A nanobody against a TPR repeat protein

A phenylalanine on a helix stands at the heart of this site, with other aromatic, aliphatic and charged side chains around it. The target is the tetratricopeptide TPR_2 repeat protein of Pseudanabaena sp. ABRG5-3, or possibly one domain of it.

Target sequence: MYFYLNPQPSYALPQQSPTLISSLDAAALYARGVQKQRKGDFKGAIADYTASIRLNPKNADAYFNRGFVNRIRELGGNL

Starting nanobody: EVQLVESGGGLVQPGGSLRLSCTASGMISGGPVMGWYRQAPGNQRELAATIVNEDVTIYADSVKGRFTISRDKNTVYLQMNSLKPEDTAVYYCHLFMRGPRYTFRDYWGQGTQVTVSS

Here is the predicted structure of the unmutated complex.
Amino acid sequence: MYFYLNPQPSYALPQQSPTLISSLDAAALYARGVQKQRKGDFKGAIADYTASIRLNPKNADAYFNRGFVNRIRELGGNL
Amino acid sequence: EVQLVESGGGLVQPGGSLRLSCTASGMISGGPVMGWYRQAPGNQRELAATIVNEDVTIYADSVKGRFTISRDKNTVYLQMNSLKPEDTAVYYCHLFMRGPRYTFRDYWGQGTQVTVSS
């Protein structure tokens, strides 16, 4: 979001492409987790949600989605 | 404080159909996930189908193409077609919702028996 809403100076942002540490990276990781969840890649979704939460610990939807996917796995899901 | 009431189970021949329904009542936070899990004797409870909102569905591979989950408000349905003996299980309605401060709540129905046998 910030990345697309703010076409900031060219100096600032090549280092943000590594996708490891920023608020934009948190949103991208969350969105990737959602796509993995829809495809049934629950391990991948949990990893992405966890990384997203580390970068932005205030995304309630990331906690909720991770909790749900964990519940599926704990119940022995055949997915 | 949340109650889930299931119905629609029973005995059916292979190839037959059943429709399960489950109505949730009580203090439900917005945006819950509802679904159906099943447990055959000697097995762990496993996901059959779940629905996020009213449109995003997830199915176990063993039921894809035969089962259809749908939801109308606080009622979730499972249409089970082309039933096989392997579908014999107790089917449990499940509701997963937000709790306070990034916590979650699970609620389970009492279970409804589905038996597929000649």
């Amino acid at each position: 979001m910030y990345f697309y809403l703010n076409p900031q100076p060219s100096y600032a942002l090549p280092q943000q492409s590594p996708t490891l540490i920023s608020s934009l990276d948190a949103a991208a990781l969350y969105a990737r987790g959602v796509q993995k969840q829809r495809k049934g890649d629950f391990k991948g979704a949990i990893a992405d949600y966890t990384a997203s939460i580390r970068l932005n610990p205030k995304n309630a939807d990331a906690y909720f989605n991770r909790g749900f996917v964990n519940r599926i796995r704990e119940l022995g899901g055949n997915l | 404080e949340v109650q889930l009431v299931e119905s629609g189970g029973g005995l059916v021949q292979p190839g037959g159909s059943l429709r399960l329904s489950c109505t949730a009542s009580g203090m439900i936070s917005g945006g819950p996930v509802m679904g159906w899990y099943r447990q055959a004797p000697g097995n762990q409870r496993e996901l059959a189908a779940t629905i996020v909102n009213e449109d995003v569905t997830i199915y176990a591979d063993s039921v894809k193409g035969r089962f259809t989950i749908s939801r109308d408000k606080n009622t979730v349905y499972l249409q089970m077609n082309s039933l096989k003996p392997e579908d014999t299980a107790v089917y449990y309605c499940h509701l997963f919702m937000r709790g306070p401060r990034y916590t979650f709540r699970d609620y389970w129905g009492q279970g409804t028996q589905v038996t597929v046998s000649s």

All structures and outcomes here are computed from predicted complexes, not measured. Residues are numbered sequentially along each chain, not by an antibody scheme. Every mutation is in the binder, and each variant is built from and compared with the incumbent, the best design so far.

In the binder's CDR3, Phe96 lies against target Phe64, Gly67 and Phe68, and Asp106 forms a salt bridge with target Arg71. What do F96I and D106W do together?

Result: The variant ranks far lower, and no reliable pose emerges. Losing the ring, the charge pair or both could be responsible.

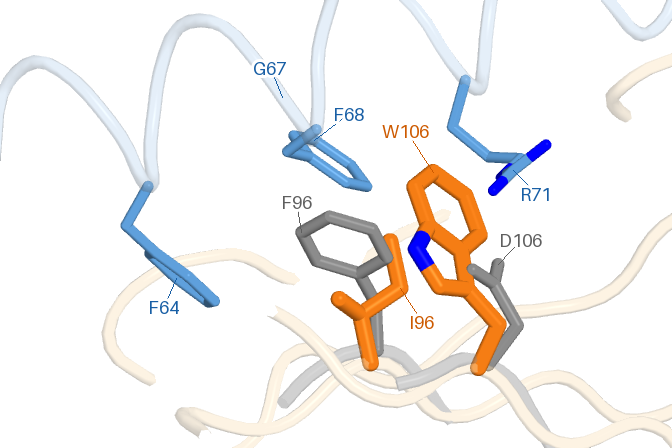
F96I and D106W overlaid on the earlier pose near Phe64, Gly67, Phe68 and Arg71, with old side chains gray, new ones orange and target residues blue. Only one of the repeated predictions is pictured each time, with dashes for its possible hydrogen bonds; a bond that most other predictions lack is treated as absent in the text.

Ile58 in CDR2 touches target Phe42. How does I58W fare alongside F96L, which replaces the ring lying on target Phe64, Gly67 and Phe68?

Result: Predicted affinity decreases. The binder's placement is uncertain, so contacts cannot apportion the blame.

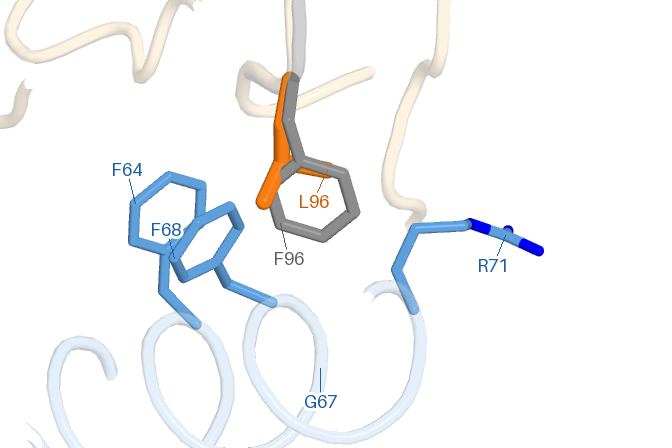
F96L overlaid on the earlier pose, with target Phe64, Gly67, Phe68 and Arg71.

Asp55 in CDR2 has no persistent target contact, and His94 in CDR3 only grazes target Arg71. What follows from D55Q with H94Y?

Result: The modelled interaction gets stronger, and this variant becomes the incumbent. Tyr94 reaches target Leu75 and binder Phe96 adds contact with Arg71, while Gln55 makes no lasting contact. The larger ring plausibly extends the hydrophobic surface, though neither mutation is tested alone.

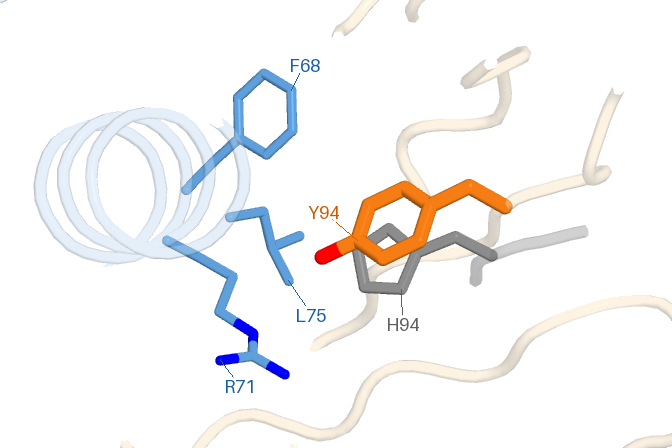
H94Y with target Phe68, Arg71 and Leu75.

Binder Tyr94 now rests on target Leu75, and Met97 in CDR3 brushes target Phe64. Where does Y94H with M97L rank?

Result: Far lower. His94 gives up Leu75, binder Phe96 leaves Arg71, and binder Phe104 loses Tyr63 and Phe64. This fits a useful role for the tyrosine, but Leu97, although still peripheral, may also disturb the loop.

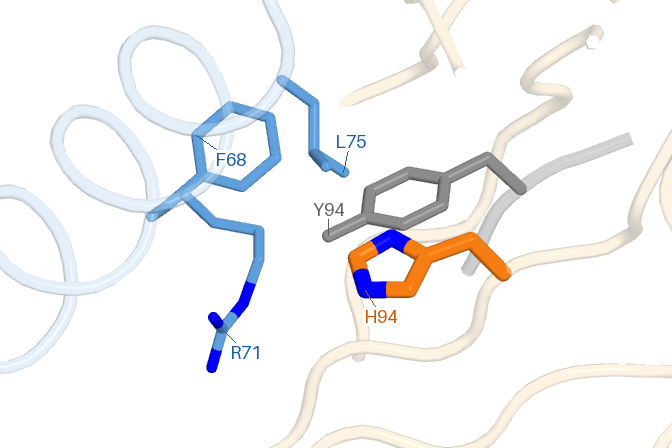
Y94H with target Phe68, Arg71 and Leu75.

Val33 in CDR1 sits on target Phe64 and Phe68, and Tyr102 in CDR3 on target Ala60 and Tyr63. What happens with V33M and Y102E?

Result: Predicted affinity decreases sharply. The binder shifts, with Met33 moving to target Ile72 and Leu75 and binder Phe96 losing Phe64 and Gly67. Glu102 touches Phe64 but lies near target Asp61. Both crowding at 33 and repulsion between the acids are plausible.

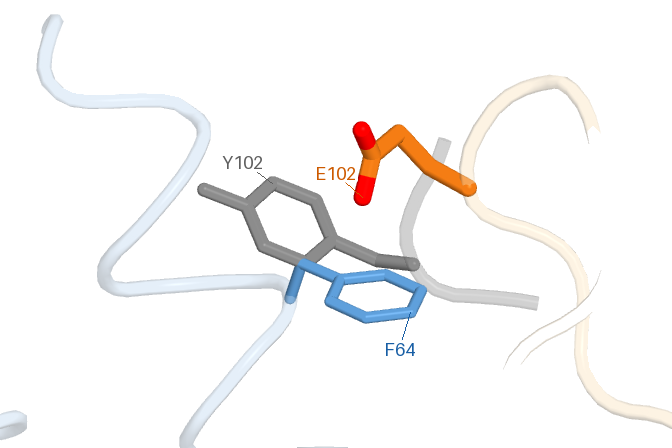
Y102E with target Phe64, the old binder overlaid on the new pose.

Binder Phe96 contacts target Phe64, Gly67, Phe68 and Arg71. What is the effect of F96E alone?

Result: The modelled interaction gets much weaker, with no dependable pose. Even with an arginine nearby, a carboxylate is probably a poor substitute for a ring on this largely nonpolar patch.

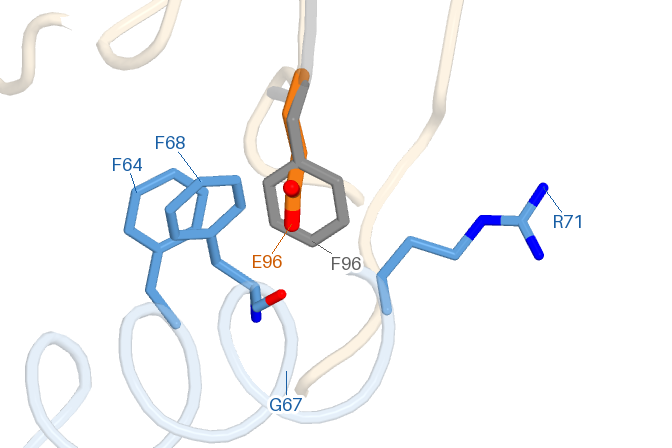
F96E overlaid on the earlier pose, with target Phe64, Gly67, Phe68 and Arg71.

Phe104 in CDR3 covers target Tyr63, Phe64 and Gly67. How does F104V compare?

Result: It ranks far lower. Val104 retains only Phe64, the pose moves, and binder Tyr94 parts from Leu75. Glycine leaves an opening on a helix surface, which valine is probably too short to fill.

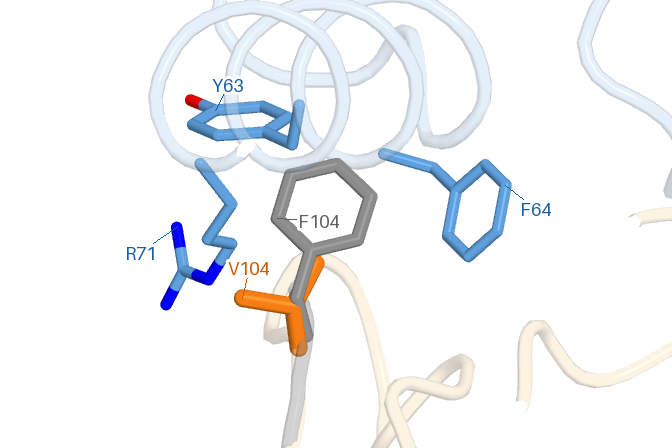
F104V with target Tyr63, Phe64 and Arg71, the old binder overlaid on the new pose.

What if Y94E replaces the binder ring on target Leu75 while F104P replaces the one on Tyr63, Phe64 and Gly67?

Result: A large decrease in predicted affinity follows, and the complex cannot be modelled with confidence. Glutamate is an unlikely partner for leucine, and proline may bend CDR3, but their effects are not separable.

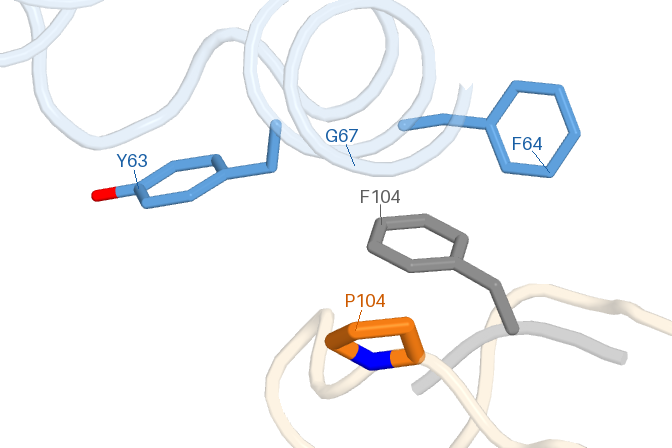
F104P with target Tyr63, Phe64 and Gly67.

Binder Tyr102 leans on target Ala60 and Tyr63. What does Y102T do?

Result: Predicted affinity increases, making this the new incumbent. Thr102 has no consistent target contact, so the contacts do not explain the gain. They do show that a side chain touching the target can be dispensable.

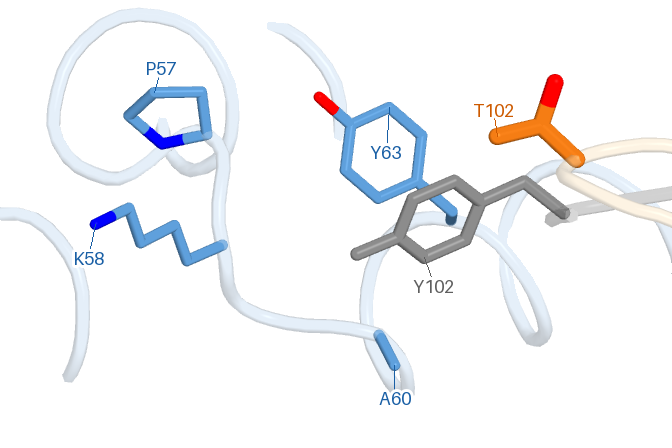
Y102T with target Pro57, Lys58, Ala60 and Tyr63.

Arg98 in CDR3 pairs with target Asp61 and lies along Phe64, while binder Phe104 covers Tyr63, Phe64 and Gly67. What comes of R98V with F104N?

Result: The variant ranks far lower and has no trustworthy pose. Since changing Phe104 alone is already costly, this does not establish the salt bridge's worth.

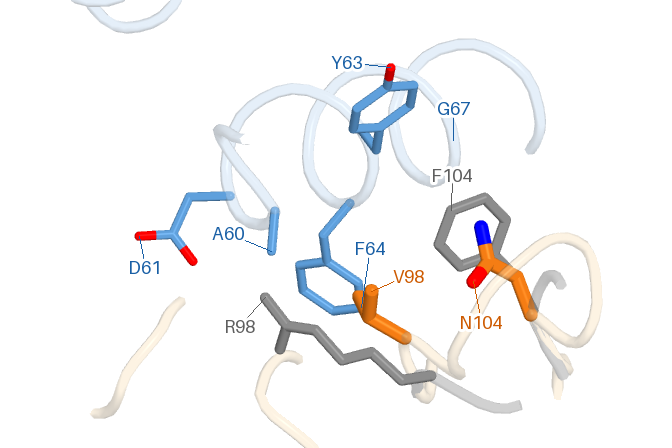
R98V and F104N overlaid on the earlier pose, with target Ala60, Asp61, Tyr63, Phe64 and Gly67.

F96M replaces the binder ring on target Phe64, Gly67, Phe68 and Arg71, and R98F replaces the partner of target Asp61. How does the pair perform?

Result: The modelled interaction gets much weaker. In a shifted pose, Met96 keeps only Phe68 and Arg71, and Phe98 meets Phe64 and Phe68 without the salt bridge. A ring at 98 apparently cannot make up for the combined losses.

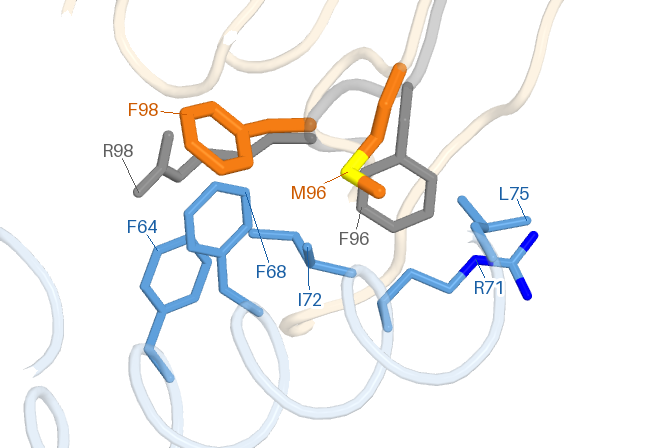
F96M and R98F with target Phe64, Phe68, Arg71, Ile72 and Leu75, the old binder overlaid on the new pose.

In CDR1, Gly31 skims target Phe64 and Val33 touches Phe64 and Phe68. What do G31N and V33A bring?

Result: The variant ranks higher and takes over as incumbent. Ala33 keeps both rings and Asn31 stays marginal, while in CDR2, Val52 gains target Phe68 and Val56 gains target Gln37. A smaller residue at 33 may let CDR2 settle closer, although Asn31 could contribute.

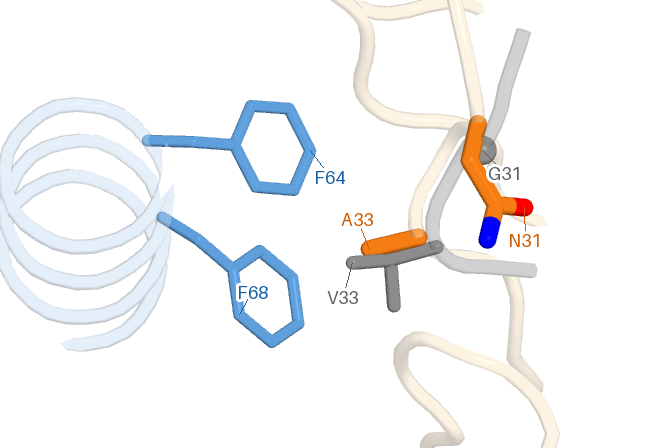
V33A and G31N with target Phe64 and Phe68.

Binder Val52 now meets target Phe68, and Tyr94 still meets target Leu75. What is the outcome of V52P with Y94R?

Result: Predicted affinity decreases steeply, and the pose is unresolved. Proline could distort CDR2, or arginine could be unwelcome between target Leu75 and the positive Arg71.

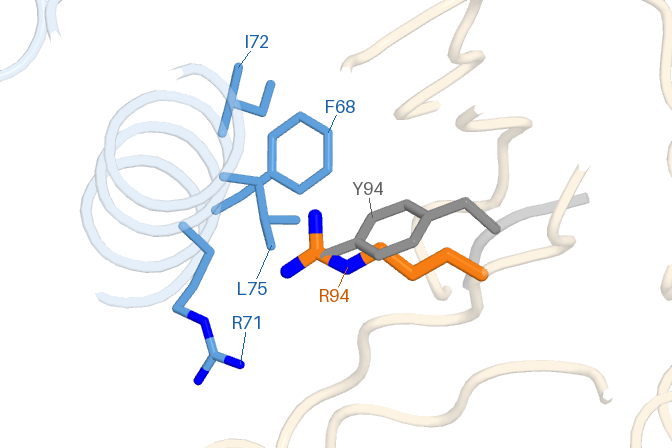
Y94R with target Phe68, Arg71, Ile72 and Leu75.

Binder Ala33 contacts target Phe64 and Phe68, and Phe104 contacts Phe64 and Gly67. How do A33G and F104S fare?

Result: The modelled interaction gets far weaker. The binder moves, Gly33 hardly reaches Phe64, and Ser104 holds no stable contact. Together they probably remove too much nonpolar surface.

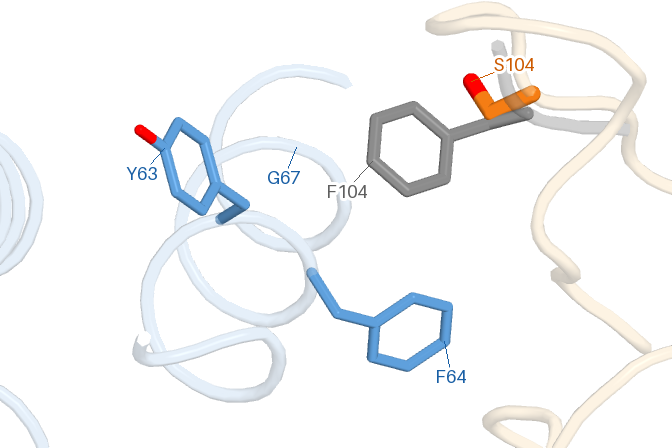
F104S with target Tyr63, Phe64 and Gly67.

What does F96L do on its own, at the binder position touching target Phe64, Gly67, Phe68 and Arg71?

Result: It ranks far lower. Leu96 holds Phe68 and Arg71 but loses Phe64 and Gly67, as methionine does. Hydrophobicity alone seems insufficient, and a broad, flat ring is likely needed to span the patch.

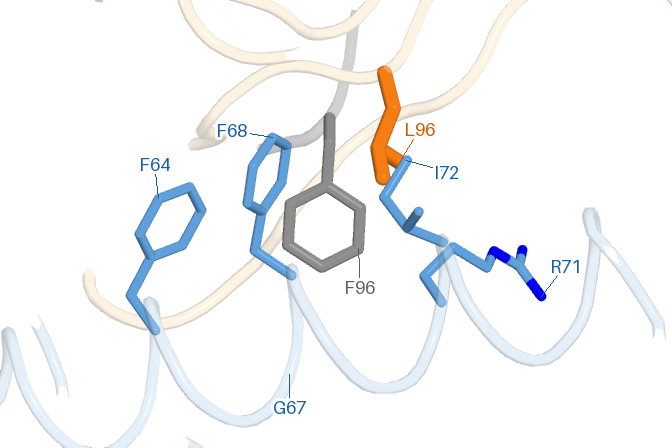
F96L with target Phe64, Gly67, Phe68, Arg71 and Ile72.

Thr57 in CDR2 lightly touches target Arg38, and binder Asp106 pairs with target Arg71. What happens with T57D and D106Y?

Result: Predicted affinity decreases. Asp57 hydrogen-bonds to target Gln37 and Tyr106 to Arg71, but the salt bridge is gone and binder Val56 loses Gln37 and Arg38. The new bonds apparently do not repay those losses.

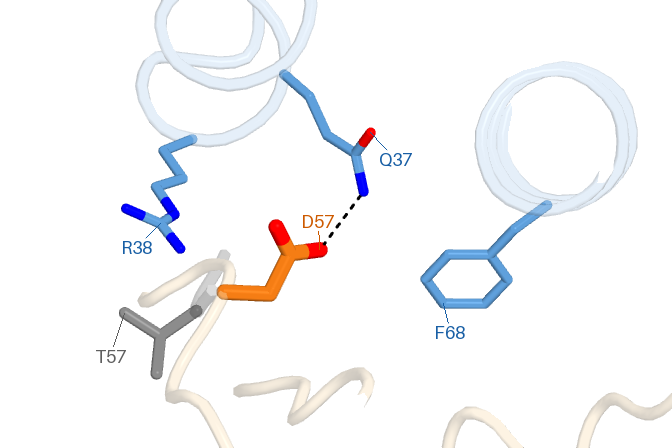
T57D with target Gln37, Arg38 and Phe68.

Binder Asn31 grazes target Phe64, and Ala33 sits against Phe64 and Phe68. Where does N31L with A33F rank?

Result: Far lower. Phe33 touches both rings and Leu31 remains marginal, but binder Val52 loses Phe68, Val56 loses Gln37 and Phe104 loses Phe64. Bulk at 33 may prop the surfaces apart, though its effect is not isolated.

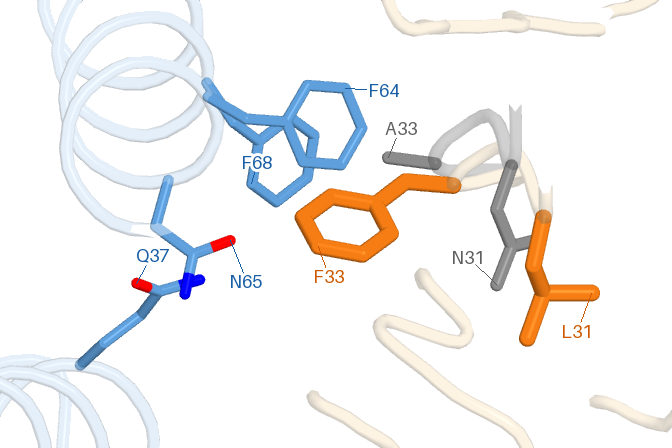
A33F and N31L with target Gln37, Phe64, Asn65 and Phe68.

The best design is the incumbent carrying G31N, V33A, D55Q, H94Y and Y102T. It ranks far higher than the start, with a confidently predicted interface.

Final sequence: EVQLVESGGGLVQPGGSLRLSCTASGMISGNPAMGWYRQAPGNQRELAATIVNEQVTIYADSVKGRFTISRDKNTVYLQMNSLKPEDTAVYYCYLFMRGPRTTFRDYWGQGTQVTVSS

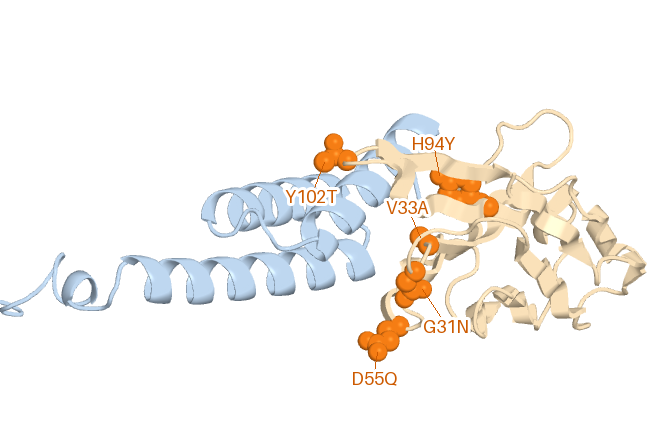
The final complex, with the target pale blue, the binder pale orange and the side chains that differ from the start as orange spheres.

The predictions favor a binder that covers the target's Phe64, Gly67 and Phe68 with phenylalanines at 96 and 104, the positions where single mutations give the clearest evidence. With less certainty, they favor a small alanine at 33 and a tyrosine at 94, which joins framework Tyr37 and Trp108 on target Leu75. Binder Val52, Val56 and Ile58 supply further packing on target Phe68, Gln37 and Phe42, respectively. Binder Arg98 and Asp106 complement target Asp61 and Arg71 and appear worth keeping, although neither is tested alone. At 102, threonine is preferred to tyrosine.

The predictions argue against smaller or polar replacements for either phenylalanine. Variants with several mutations also suggest avoiding bulk or glycine at 33, charge at 94, an acid near target Asp61, and proline at 52 or 104.